# Varying a helical minibinder against a MarR family regulator

The target was a DNA-binding transcriptional regulator of the MarR family, from Alphaproteobacteria.

Target sequence: MARIRAVDRRLFLLIEIAARRLNRDADARLKAEAGVTSAQAAVLFLLARRGERRMGEIGDTLSLNPPAVTGLVSRMEALGLVRKTASKTDGRSAVVSLTEKGRALGDAADISLRGLNTELETRLGEDDSDTLHRVLTRLATEA

Starting binder, 64 residues: MTEQEYREALQTASETYQRRKRETEESGLGGDEARRRKEEIFDDLFLAALAISFEYNESQAAAQ

A model of the two together, with the target as the first chain:
Amino acid sequence: MARIRAVDRRLFLLIEIAARRLNRDADARLKAEAGVTSAQAAVLFLLARRGERRMGEIGDTLSLNPPAVTGLVSRMEALGLVRKTASKTDGRSAVVSLTEKGRALGDAADISLRGLNTELETRLGEDDSDTLHRVLTRLATEA
Amino acid sequence: MTEQEYREALQTASETYQRRKRETEESGLGGDEARRRKEEIFDDLFLAALAISFEYNESQAAAQ
């Protein structure tokens, strides 16, 4: 086998290219199968898994600044996915909860992303998928 | 969101994950409880990445 030059093995560039392609695929699939964006899905998953949250808590968990969270949640309220109510503890912050429609589309989004992941793992094969999961988890989470 | 803001958001999410992981490890929590909290912290990182990546991609599409 020909030796691969060090400059040709820029893993961080390959990872970025792959991630952008996979993220675009996830966005497209969520829109087609659940009618939601990936950012909307993240909020739906958060609320389904953790219960209702104040706006600040959503922003902190998702690492989104306040204008981004406010815009995202307002769009979701307009679509009937979430409900904003005044906080009973702090009347200045809104508490965000799922509607029945939001829970249903969140479930559909979860199924869509699981399906996408299964298709990816089938394409890569079990050994490559296991290796990729292990090494990418290390890169994403170790200091 | 600019590219700089995107990179900073992902860095913040990563730093938050590392801090909460260390706090959990230093907290004295027992095996199952510590494990559940670490899973929650990791889940939060995934949710953050999902939201941040979309917001950036959307802002790039709108700029075109």
């Amino acid at each position: 086998m020909a030796r691969i030059r060090a400059v040709d093995r820029r893993l961080f560039l390959l990872i970025e290219i792959a991630a952008r392609r996979l993220n675009r695929d996830a966005d497209a699939r969520l829109k087609a199968e659940a009618g939601v964006t990936s950012a909307q899905a993240a909020v739906l998953f958060l609320l389904a898994r953790r219960g209702e949250r104040r706006m600040g808590e959503i922003g902190d968990t998702l690492s989104l600044n306040p204008p981004a969270v406010t815009g995202l949640v307002s769009r979701m309220e307009a679509l009937g996915l979430v409900r904003k109510t005044a906080s009973k503890t702090d009347g200045r912050s809104a508490v965000v909860s799922l509607t029945e429609k939001g829970r249903a589309l969140g479930d559909a989004a979860d199924i869509s992303l699981r399906g996408l992941n299964t298709e990816l793992e089938t394409r890569l094969g079990e050994d490559d998928s296991d290796t990729l999961h292990r090494v990418l988890t290390r890169l994403a989470t170790e200091a | 969101m600019t590219e700089q803001e995107y990179r900073e958001a992902l860095q913040t999410a990563s730093e938050t994950y590392q801090r909460r992981k260390r706090e959990t490890e230093e907290s004295g929590l027992g095996g199952d409880e510590a494990r559940r909290r670490k899973e929650e912290i990791f889940d939060d990182l995934f949710l953050a990445a999902l939201a941040i990546s979309f917001e950036y991609n959307e802002s790039q599409a709108a700029a075109q």

The site was mostly helical. The target's Ala42, Phe45 and Leu46 formed a nonpolar surface with Leu62 and Leu64 from a nearby loop. Arg49 and Arg50 lay toward one end of this surface, and Asn23, Asp27, Thr37, Ser38 and Ala39 toward the other. The binder laid its second helix across the site, while its first helix reached Thr141 near the target's C terminus.

All the structures and binding effects described here were computed, and none was measured at the bench. Each step introduced substitutions into the running best binder and was judged against it.

## Step 1: L47K

L47K was expected to weaken binding. Leu47, midway along the binder's second helix, had rested against the target's Phe45 and Leu46. The lysine variant could not be placed on the target with confidence, so its contacts were unknown, but burying a charge against those nonpolar side chains would probably be costly. The starting design remained the running best.

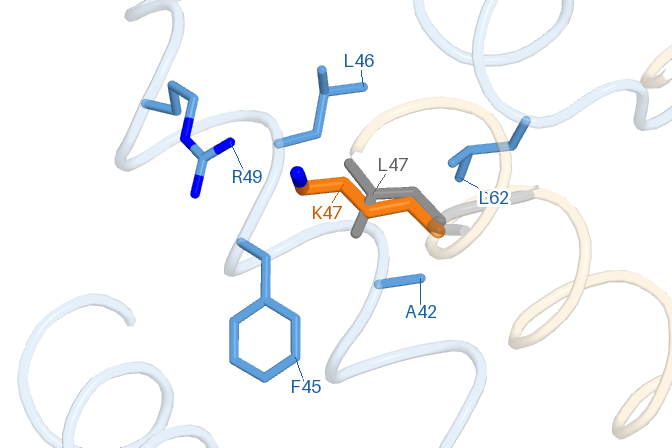
L47K beside the target's Phe45 and Leu46, with the old side chain in gray, the new one in orange and target residues in blue. Throughout, dashed lines are the polar contacts of just the one model drawn; the text follows the consensus of the predictions, so the two can differ.

## Step 2: N57R

Binding-wise, the N57R variant was predicted to be improved. Asn57, late in the second helix, had only grazed the target's Arg20, Asn23 and Asp27. Arginine lay against Asn23 and formed a salt bridge with Asp27, and its reach and complementary charge probably explained the gain. Elsewhere, the binder's Glu55 met the target's Ala39, and its Ala51 lost the target's Leu64. N57R was carried forward.

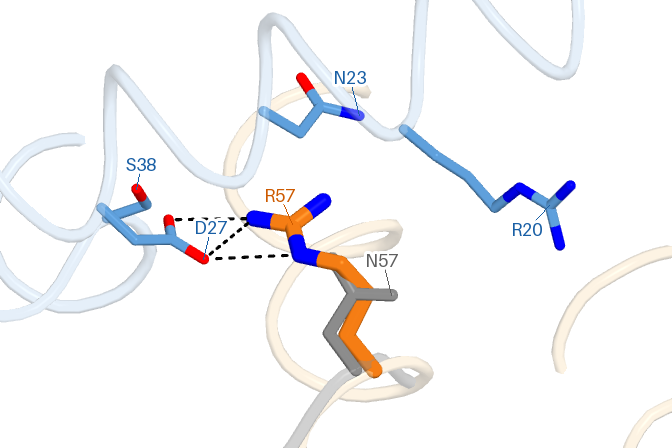
N57R with the target's Arg20, Asn23 and Asp27.

## Step 3: L50M

In the presence of L50M, modelled binding appeared enhanced. Leu50 on the second helix had touched the target's Ser38, Ala42 and Phe45. Methionine kept all three and also reached Ala41, which suggested that a flexible, unbranched nonpolar chain followed this surface better. Met50 was kept.

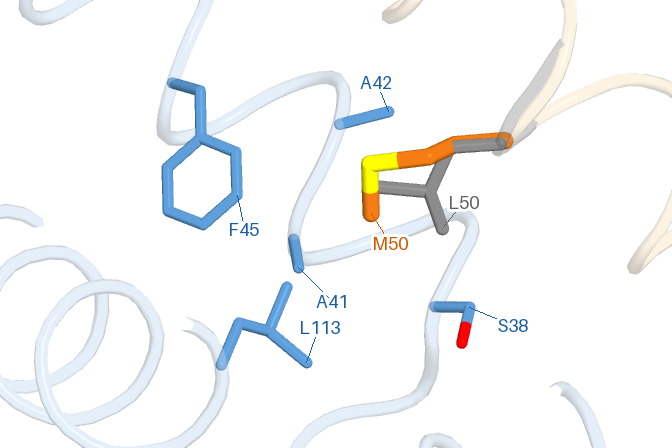
L50M among the target's Ser38, Ala41, Ala42, Phe45 and Leu113.

## Step 4: A51Y and F54T

The predicted outcome of A51Y with F54T was a loss of binding. On the second helix, Ala51 had touched only the target's Leu62, and tyrosine added Ala39, Leu64 and Leu72. A turn away, threonine kept Phe54's contacts with the target's Ser38 and Ala39 but gave up Asp27 and Thr37. Tyrosine may have crowded a close approach, though the two effects could not be separated. Neither substitution was retained.

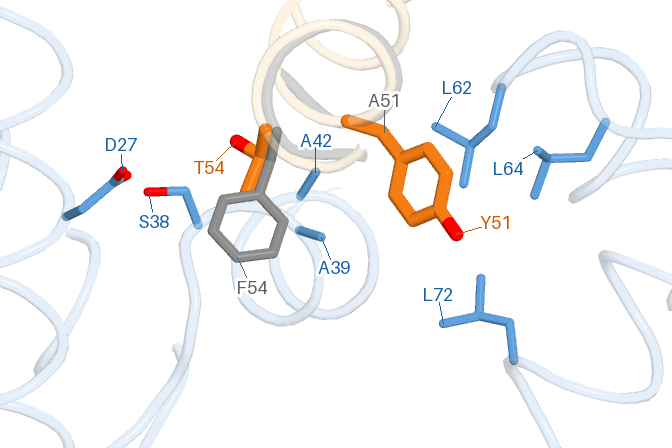
A51Y and F54T with the target's Asp27, Ser38, Ala39, Leu62, Leu64 and Leu72.

## Step 5: F54M

With F54M, the binder was predicted to hold the target less tightly. Like the phenylalanine, methionine lay over the target's Thr37, Ser38 and Ala39, but it missed Asp27. A new salt bridge from the binder's Glu55 to the target's Arg75 evidently did not compensate. Ordering a long, flexible chain on this fairly polar patch may have cost more than it returned. Phe54 stayed.

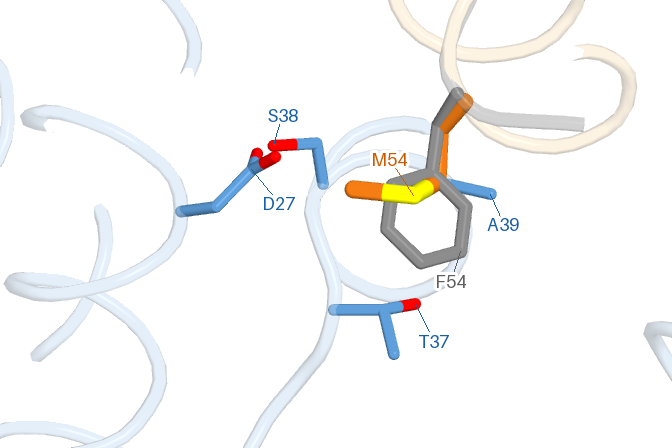
F54M beside the target's Asp27, Thr37, Ser38 and Ala39.

## Step 6: D44P

D44P was expected to weaken binding severely. Asp44 on the second helix had formed a salt bridge with the target's Arg50 and leaned on Thr61. Proline scarcely reached either, and the binder's Glu40 also stopped packing against Arg50. Proline lacks the amide hydrogen that a helix uses, so backbone strain probably compounded the lost charge pair. The substitution was dropped.

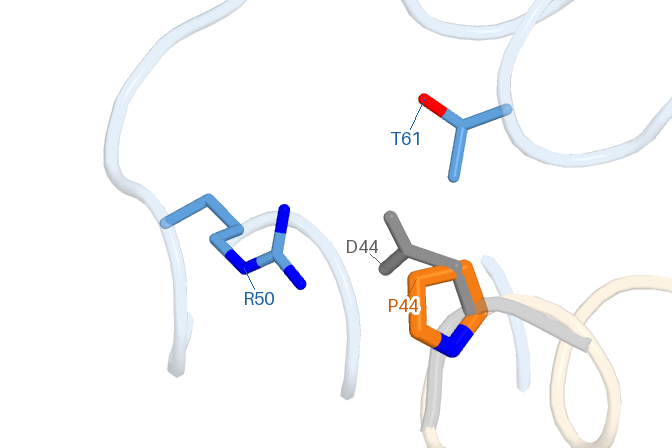
D44P opposite the target's Arg50 and Thr61.

## Step 7: F54P and R57E

The variant carrying F54P and R57E was computed to have impaired binding. Proline reduced Phe54's broad footprint to a glancing touch on the target's Asp27. Glutamate lost Arg57's hold on the target's Asn23 and Asp27 and found no steady partner. Helix distortion and an acid placed near another acid were both plausible causes. The running best stood.

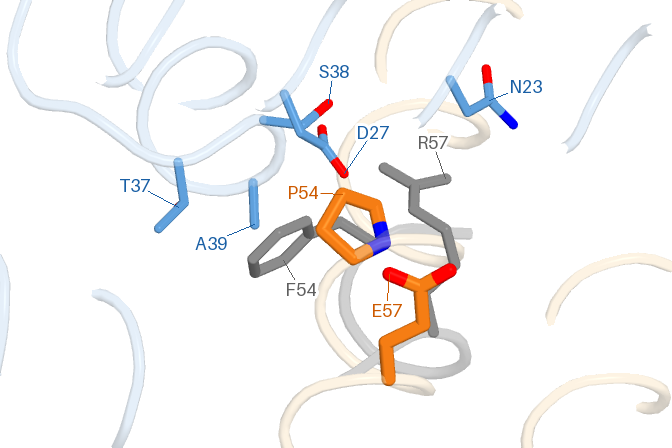
F54P and R57E with the target's Asn23, Asp27, Thr37, Ser38 and Ala39.

## Step 8: T12Q

In the presence of T12Q, predicted binding appeared essentially unaffected. Thr12 on the first helix had only brushed the target's Ser63, and glutamine did the same. One polar group seemed to serve as well as the other at this rim position, and Thr12 was left in place.

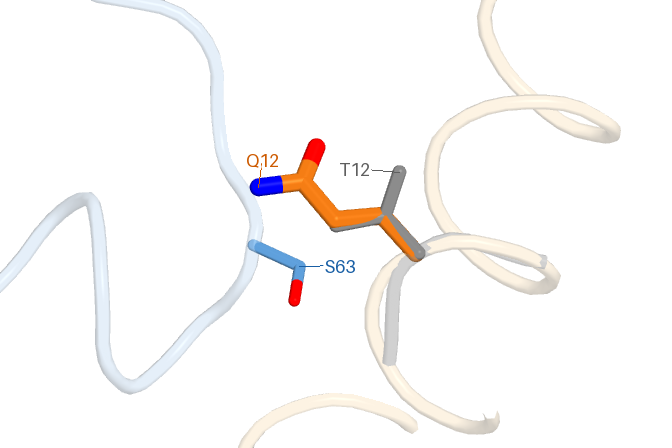
T12Q near the target's Ser63.

## Step 9: A9L

The computed outcome of A9L was a loss of binding. Alanine and leucine at this first-helix position both made only marginal contact with the target's Ser63, so the contacts did not explain the result. Ala9 was retained.

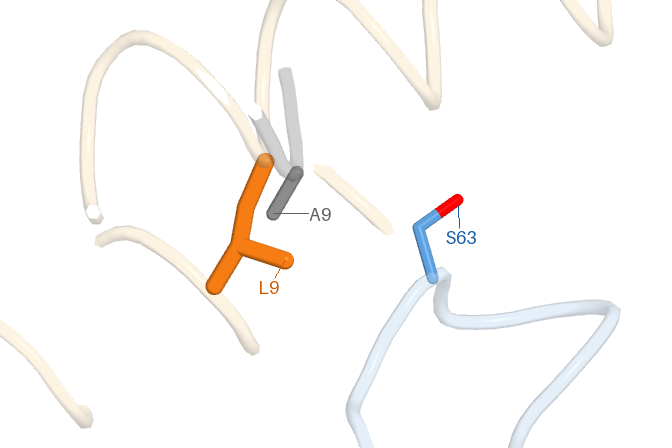
A9L near the target's Ser63.

## Step 10: S14V and E55I

With S14V and E55I, the modelled binder appeared to bind more tightly. Ser14 on the first helix had lacked a steady partner, and valine just reached the target's Ala140 and Thr141. On the second helix, Glu55 had skirted the target's Ala39, Leu64 and Leu72, whereas isoleucine settled against Leu64. The binder's Phe42 lost its contact with the target's Thr141.

Exchanging a charge for a hydrocarbon beside two leucines made chemical sense, but neither substitution was tested alone. Both were carried forward.

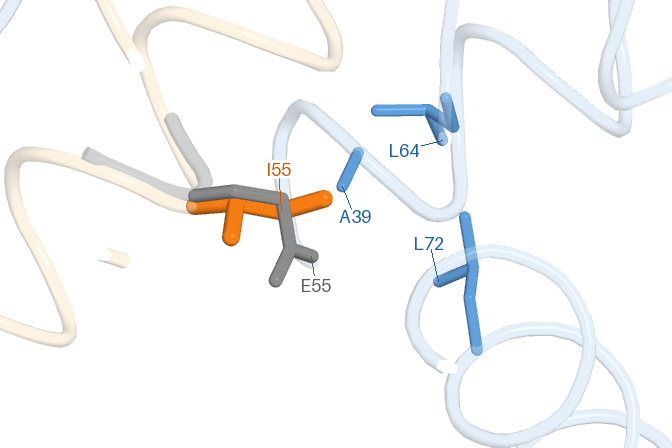
E55I beside the target's Ala39, Leu64 and Leu72.

## Step 11: F42S and A51I

Together, F42S and A51I were expected to weaken binding. Both lay on the second helix. Serine abandoned Phe42's contact with the target's Thr137. Isoleucine kept the target's Ala39 and Leu62, which Ala51 had been touching, and added Leu64 and Leu72, while the binder's Met50 slipped off the target's Ala41. The missing ring could have been responsible, as could extra bulk at position 51, echoing step 4. Both were discarded.

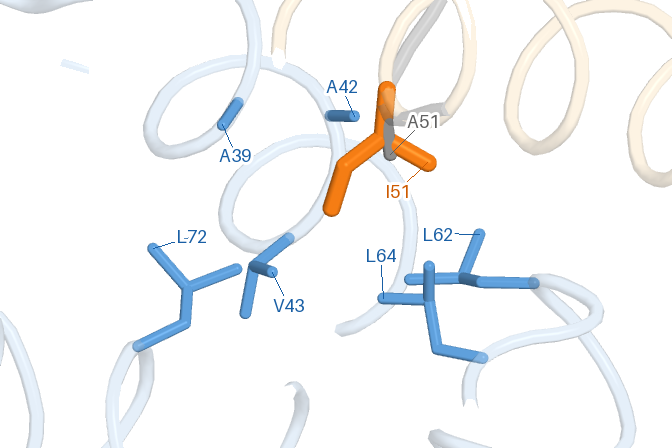
A51I among the target's Ala39, Leu62, Leu64 and Leu72.

## Step 12: D44P

Made again in the updated running best, the D44P variant was predicted to be impaired in binding. The salt bridge to the target's Arg50 vanished, and contact with Thr61 became marginal. The binder's Glu40 also lost its packing and backbone hydrogen bond with Arg50. The penalty was less severe than in step 6, but again suggested a disturbance extending beyond one side chain. Asp44 stayed.

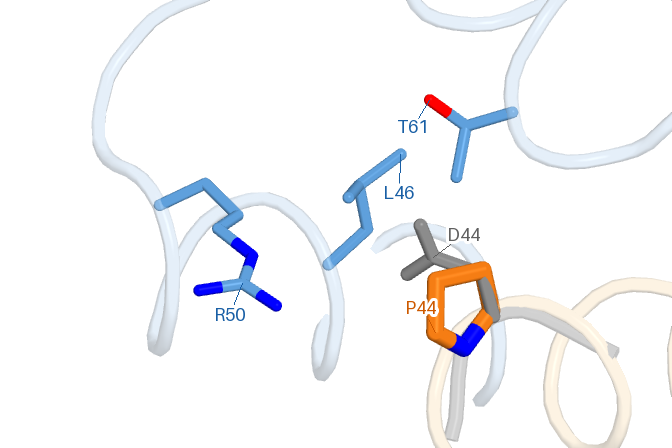
D44P with the target's Leu46, Arg50 and Thr61.

## Step 13: A13Q and Y17R

In the presence of A13Q and Y17R, computed binding appeared greatly diminished. On the first helix, Ala13 had hardly reached the target's Ser63, whereas glutamine lay against it and hydrogen-bonded to both Ser63 and the backbone of Thr61. Arginine replaced Tyr17's packing on the target's Thr141 with a hydrogen bond to that residue's backbone. The binder's Phe42 regained Thr141, but its Glu40 lost the salt bridge to the target's Arg50.

Hydrogen bonds compete with water and may have been poor compensation for aromatic packing, although the loss could not be pinned on either substitution. Neither was kept.

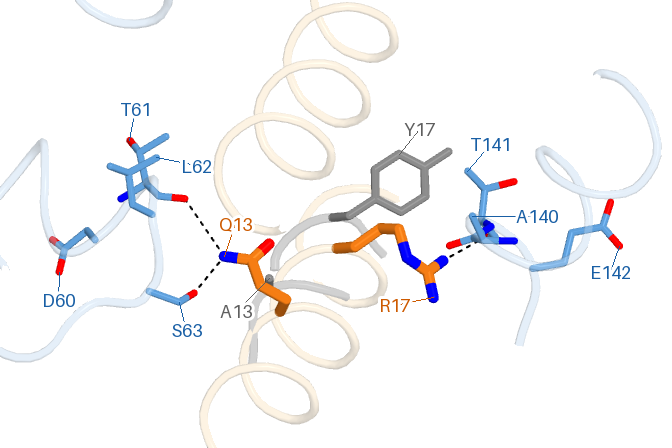
A13Q and Y17R with the target's Thr61, Ser63 and Thr141.

## Step 14: E40R

The predicted outcome of E40R was no real change in binding. Arginine at this second-helix position preserved the packing and backbone hydrogen bond with the target's Arg50, but turned a salt bridge into a close pair of like charges. That bridge therefore seemed to contribute little, perhaps because the binder's Asp43 and Asp44 already supplied negative charge nearby. Glu40 remained.

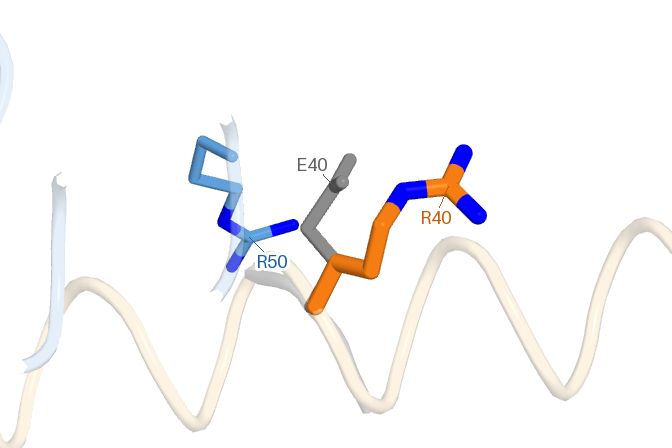
E40R beside the target's Arg50.

## Step 15: L47I

With L47I, the binder was expected to bind less tightly. Isoleucine retained leucine's contacts with the target's Phe45 and Leu46 and added Ala42 and Leu62, so the contacts alone did not account for the decline. Branching next to the backbone may have suited the helix or the local fit less well. Leu47 was retained.

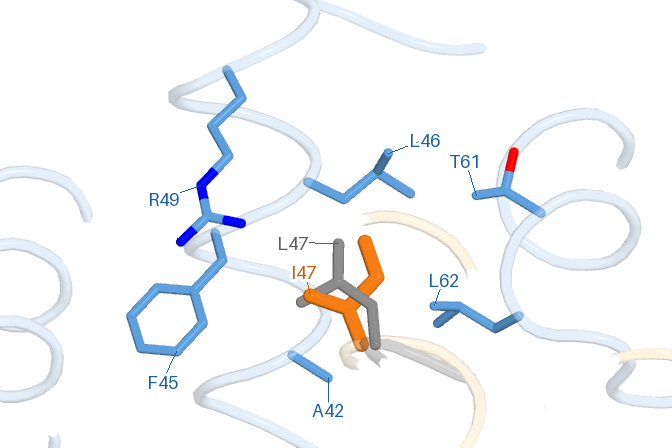
L47I among the target's Ala42, Phe45, Leu46 and Leu62.

## Step 16: L47F and F54N

In predicted binding, the variant with L47F and F54N was about unchanged. Phe47 kept the target's Phe45 and Leu46 and extended to Arg49. Asn54 lost the target's Asp27 but stayed against Ser38 and Ala39, hydrogen-bonding to Thr37 and the Ala39 backbone. Elsewhere, the binder's Thr12 and Ala13 engaged the target's Ser63 and its Ile55 met the target's Ala39, while its Met50 lost a contact with the target's Leu113. The substitutions may each have been neutral or may have cancelled, and neither was adopted.

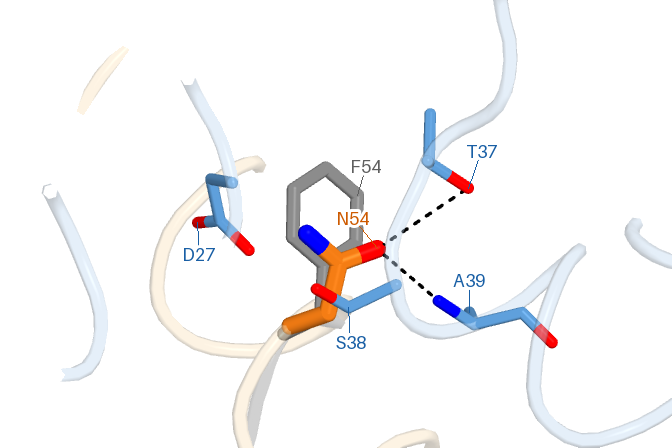
F54N with the target's Asp27, Thr37, Ser38 and Ala39.

## Step 17: F46L and F54A

In the presence of F46L and F54A, modelled binding appeared enhanced. Position 46 on the second helix made no steady target contact with either side chain. Ala54 kept the target's Ser38 and Ala39 while giving up the ring's contacts with Asp27 and Thr37. The contacts thus offered no clear explanation. Alanine might have favored the helix, or leucine might have eased packing within the binder. Both substitutions were carried forward.

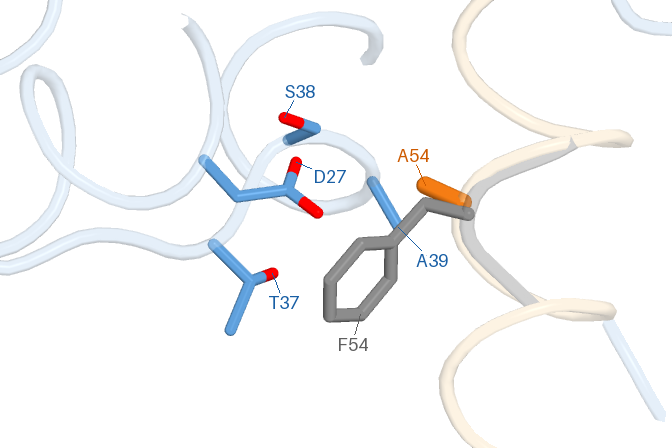
F54A beside the target's Asp27, Thr37, Ser38 and Ala39.

## Step 18: M50K and A54F

The computed outcome of M50K with A54F was a loss of binding. Lysine held Met50's contacts with the target's Ser38, Ala42 and Phe45 but lost Leu113. The restored Phe54 recovered the target's Asp27 and Thr37, and the binder's Glu58 formed a salt bridge with the target's Arg75. A charge in largely nonpolar surroundings was a likely liability, but reversing F54A may also have mattered. The running best stood.

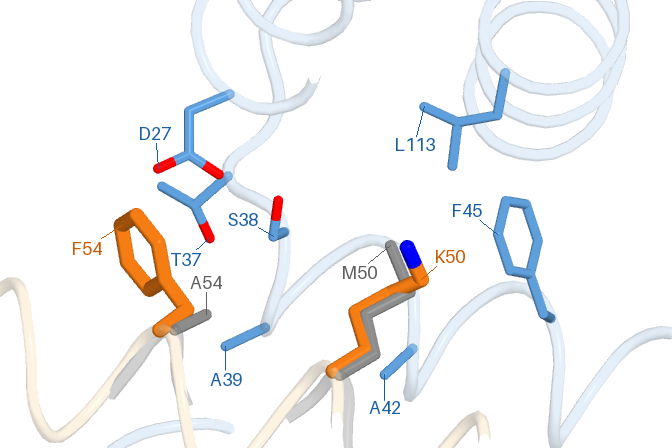
M50K and A54F with the target's Asp27, Thr37, Ser38, Ala42, Phe45 and Leu113.

## Step 19: D43N and I52N

With D43N and I52N, the binder was predicted to bind about as tightly as before. On the second helix, Asp43 had formed salt bridges with the target's Arg49 and Arg50, whereas asparagine merely grazed Arg49. Ile52 had skimmed the target's loop from Leu62 to Leu64, and asparagine hydrogen-bonded to the backbones of Leu62 and Ser63. The binder's Phe42 gained the target's His133, and its Glu40 lost the backbone hydrogen bond to the target's Arg50. Gains and losses may have balanced, and the pair was not adopted.

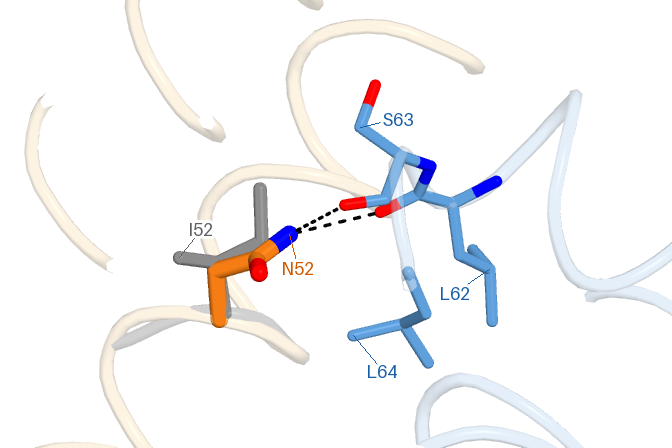
I52N beside the target's Leu62, Ser63 and Leu64.

## The design and the target's preferences

The overall best came from step 17 and carried S14V, F46L, L50M, F54A, E55I and N57R. It was predicted to bind far better than the start, and its interface was modelled with confidence.

Final sequence: MTEQEYREALQTAVETYQRRKRETEESGLGGDEARRRKEEIFDDLLLAAMAISAIYRESQAAAQ

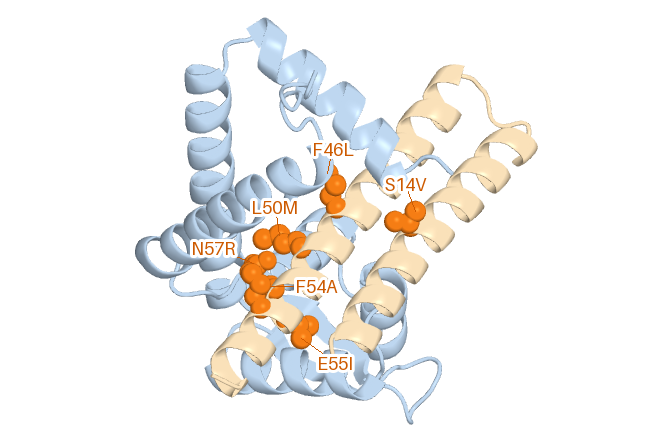
The whole final complex, with the target in pale blue, the binder in pale orange and side chains that differ from the start as orange spheres.

The predictions favored a nonpolar face on the binder's second helix. Leu47 covered the target's Phe45 and Leu46, Met50 spanned the target's Ser38, Ala42, Phe45 and Leu113, and the small Ala48 and Ala51 sat against the target's Leu62. Ala54 over the target's Ser38 and Ala39, and Ile55 on its Leu64, were also favored, though each arrived with a second substitution.

Complementary charges flanked that face. The binder's Arg57 paired with the target's Asp27, and its Asp43 and Asp44 faced the target's Arg49 and Arg50. Arg57 had the clearest support, since Asp44 was only ever replaced by proline, Asp43 was dispensable alongside I52N, and position 40 tolerated either charge. Near the target's C terminus, the binder's aromatic Tyr17 and Phe42 rested on Thr141 and Thr137 respectively, and its Gln18 hydrogen-bonded to the Thr141 backbone.

The predictions disfavored proline at binder position 44, lysine or isoleucine at 47, methionine at 54 and leucine at 9. Paired substitutions argued more tentatively against bulk at 51, lysine at 50, proline at 54, an acid at 57 and removal of the rings at 17 and 42. Several variants gained contacts yet fared worse, so the predictions seemed to reward side chains that fitted the surface and suited the helix over those that simply touched more of the target.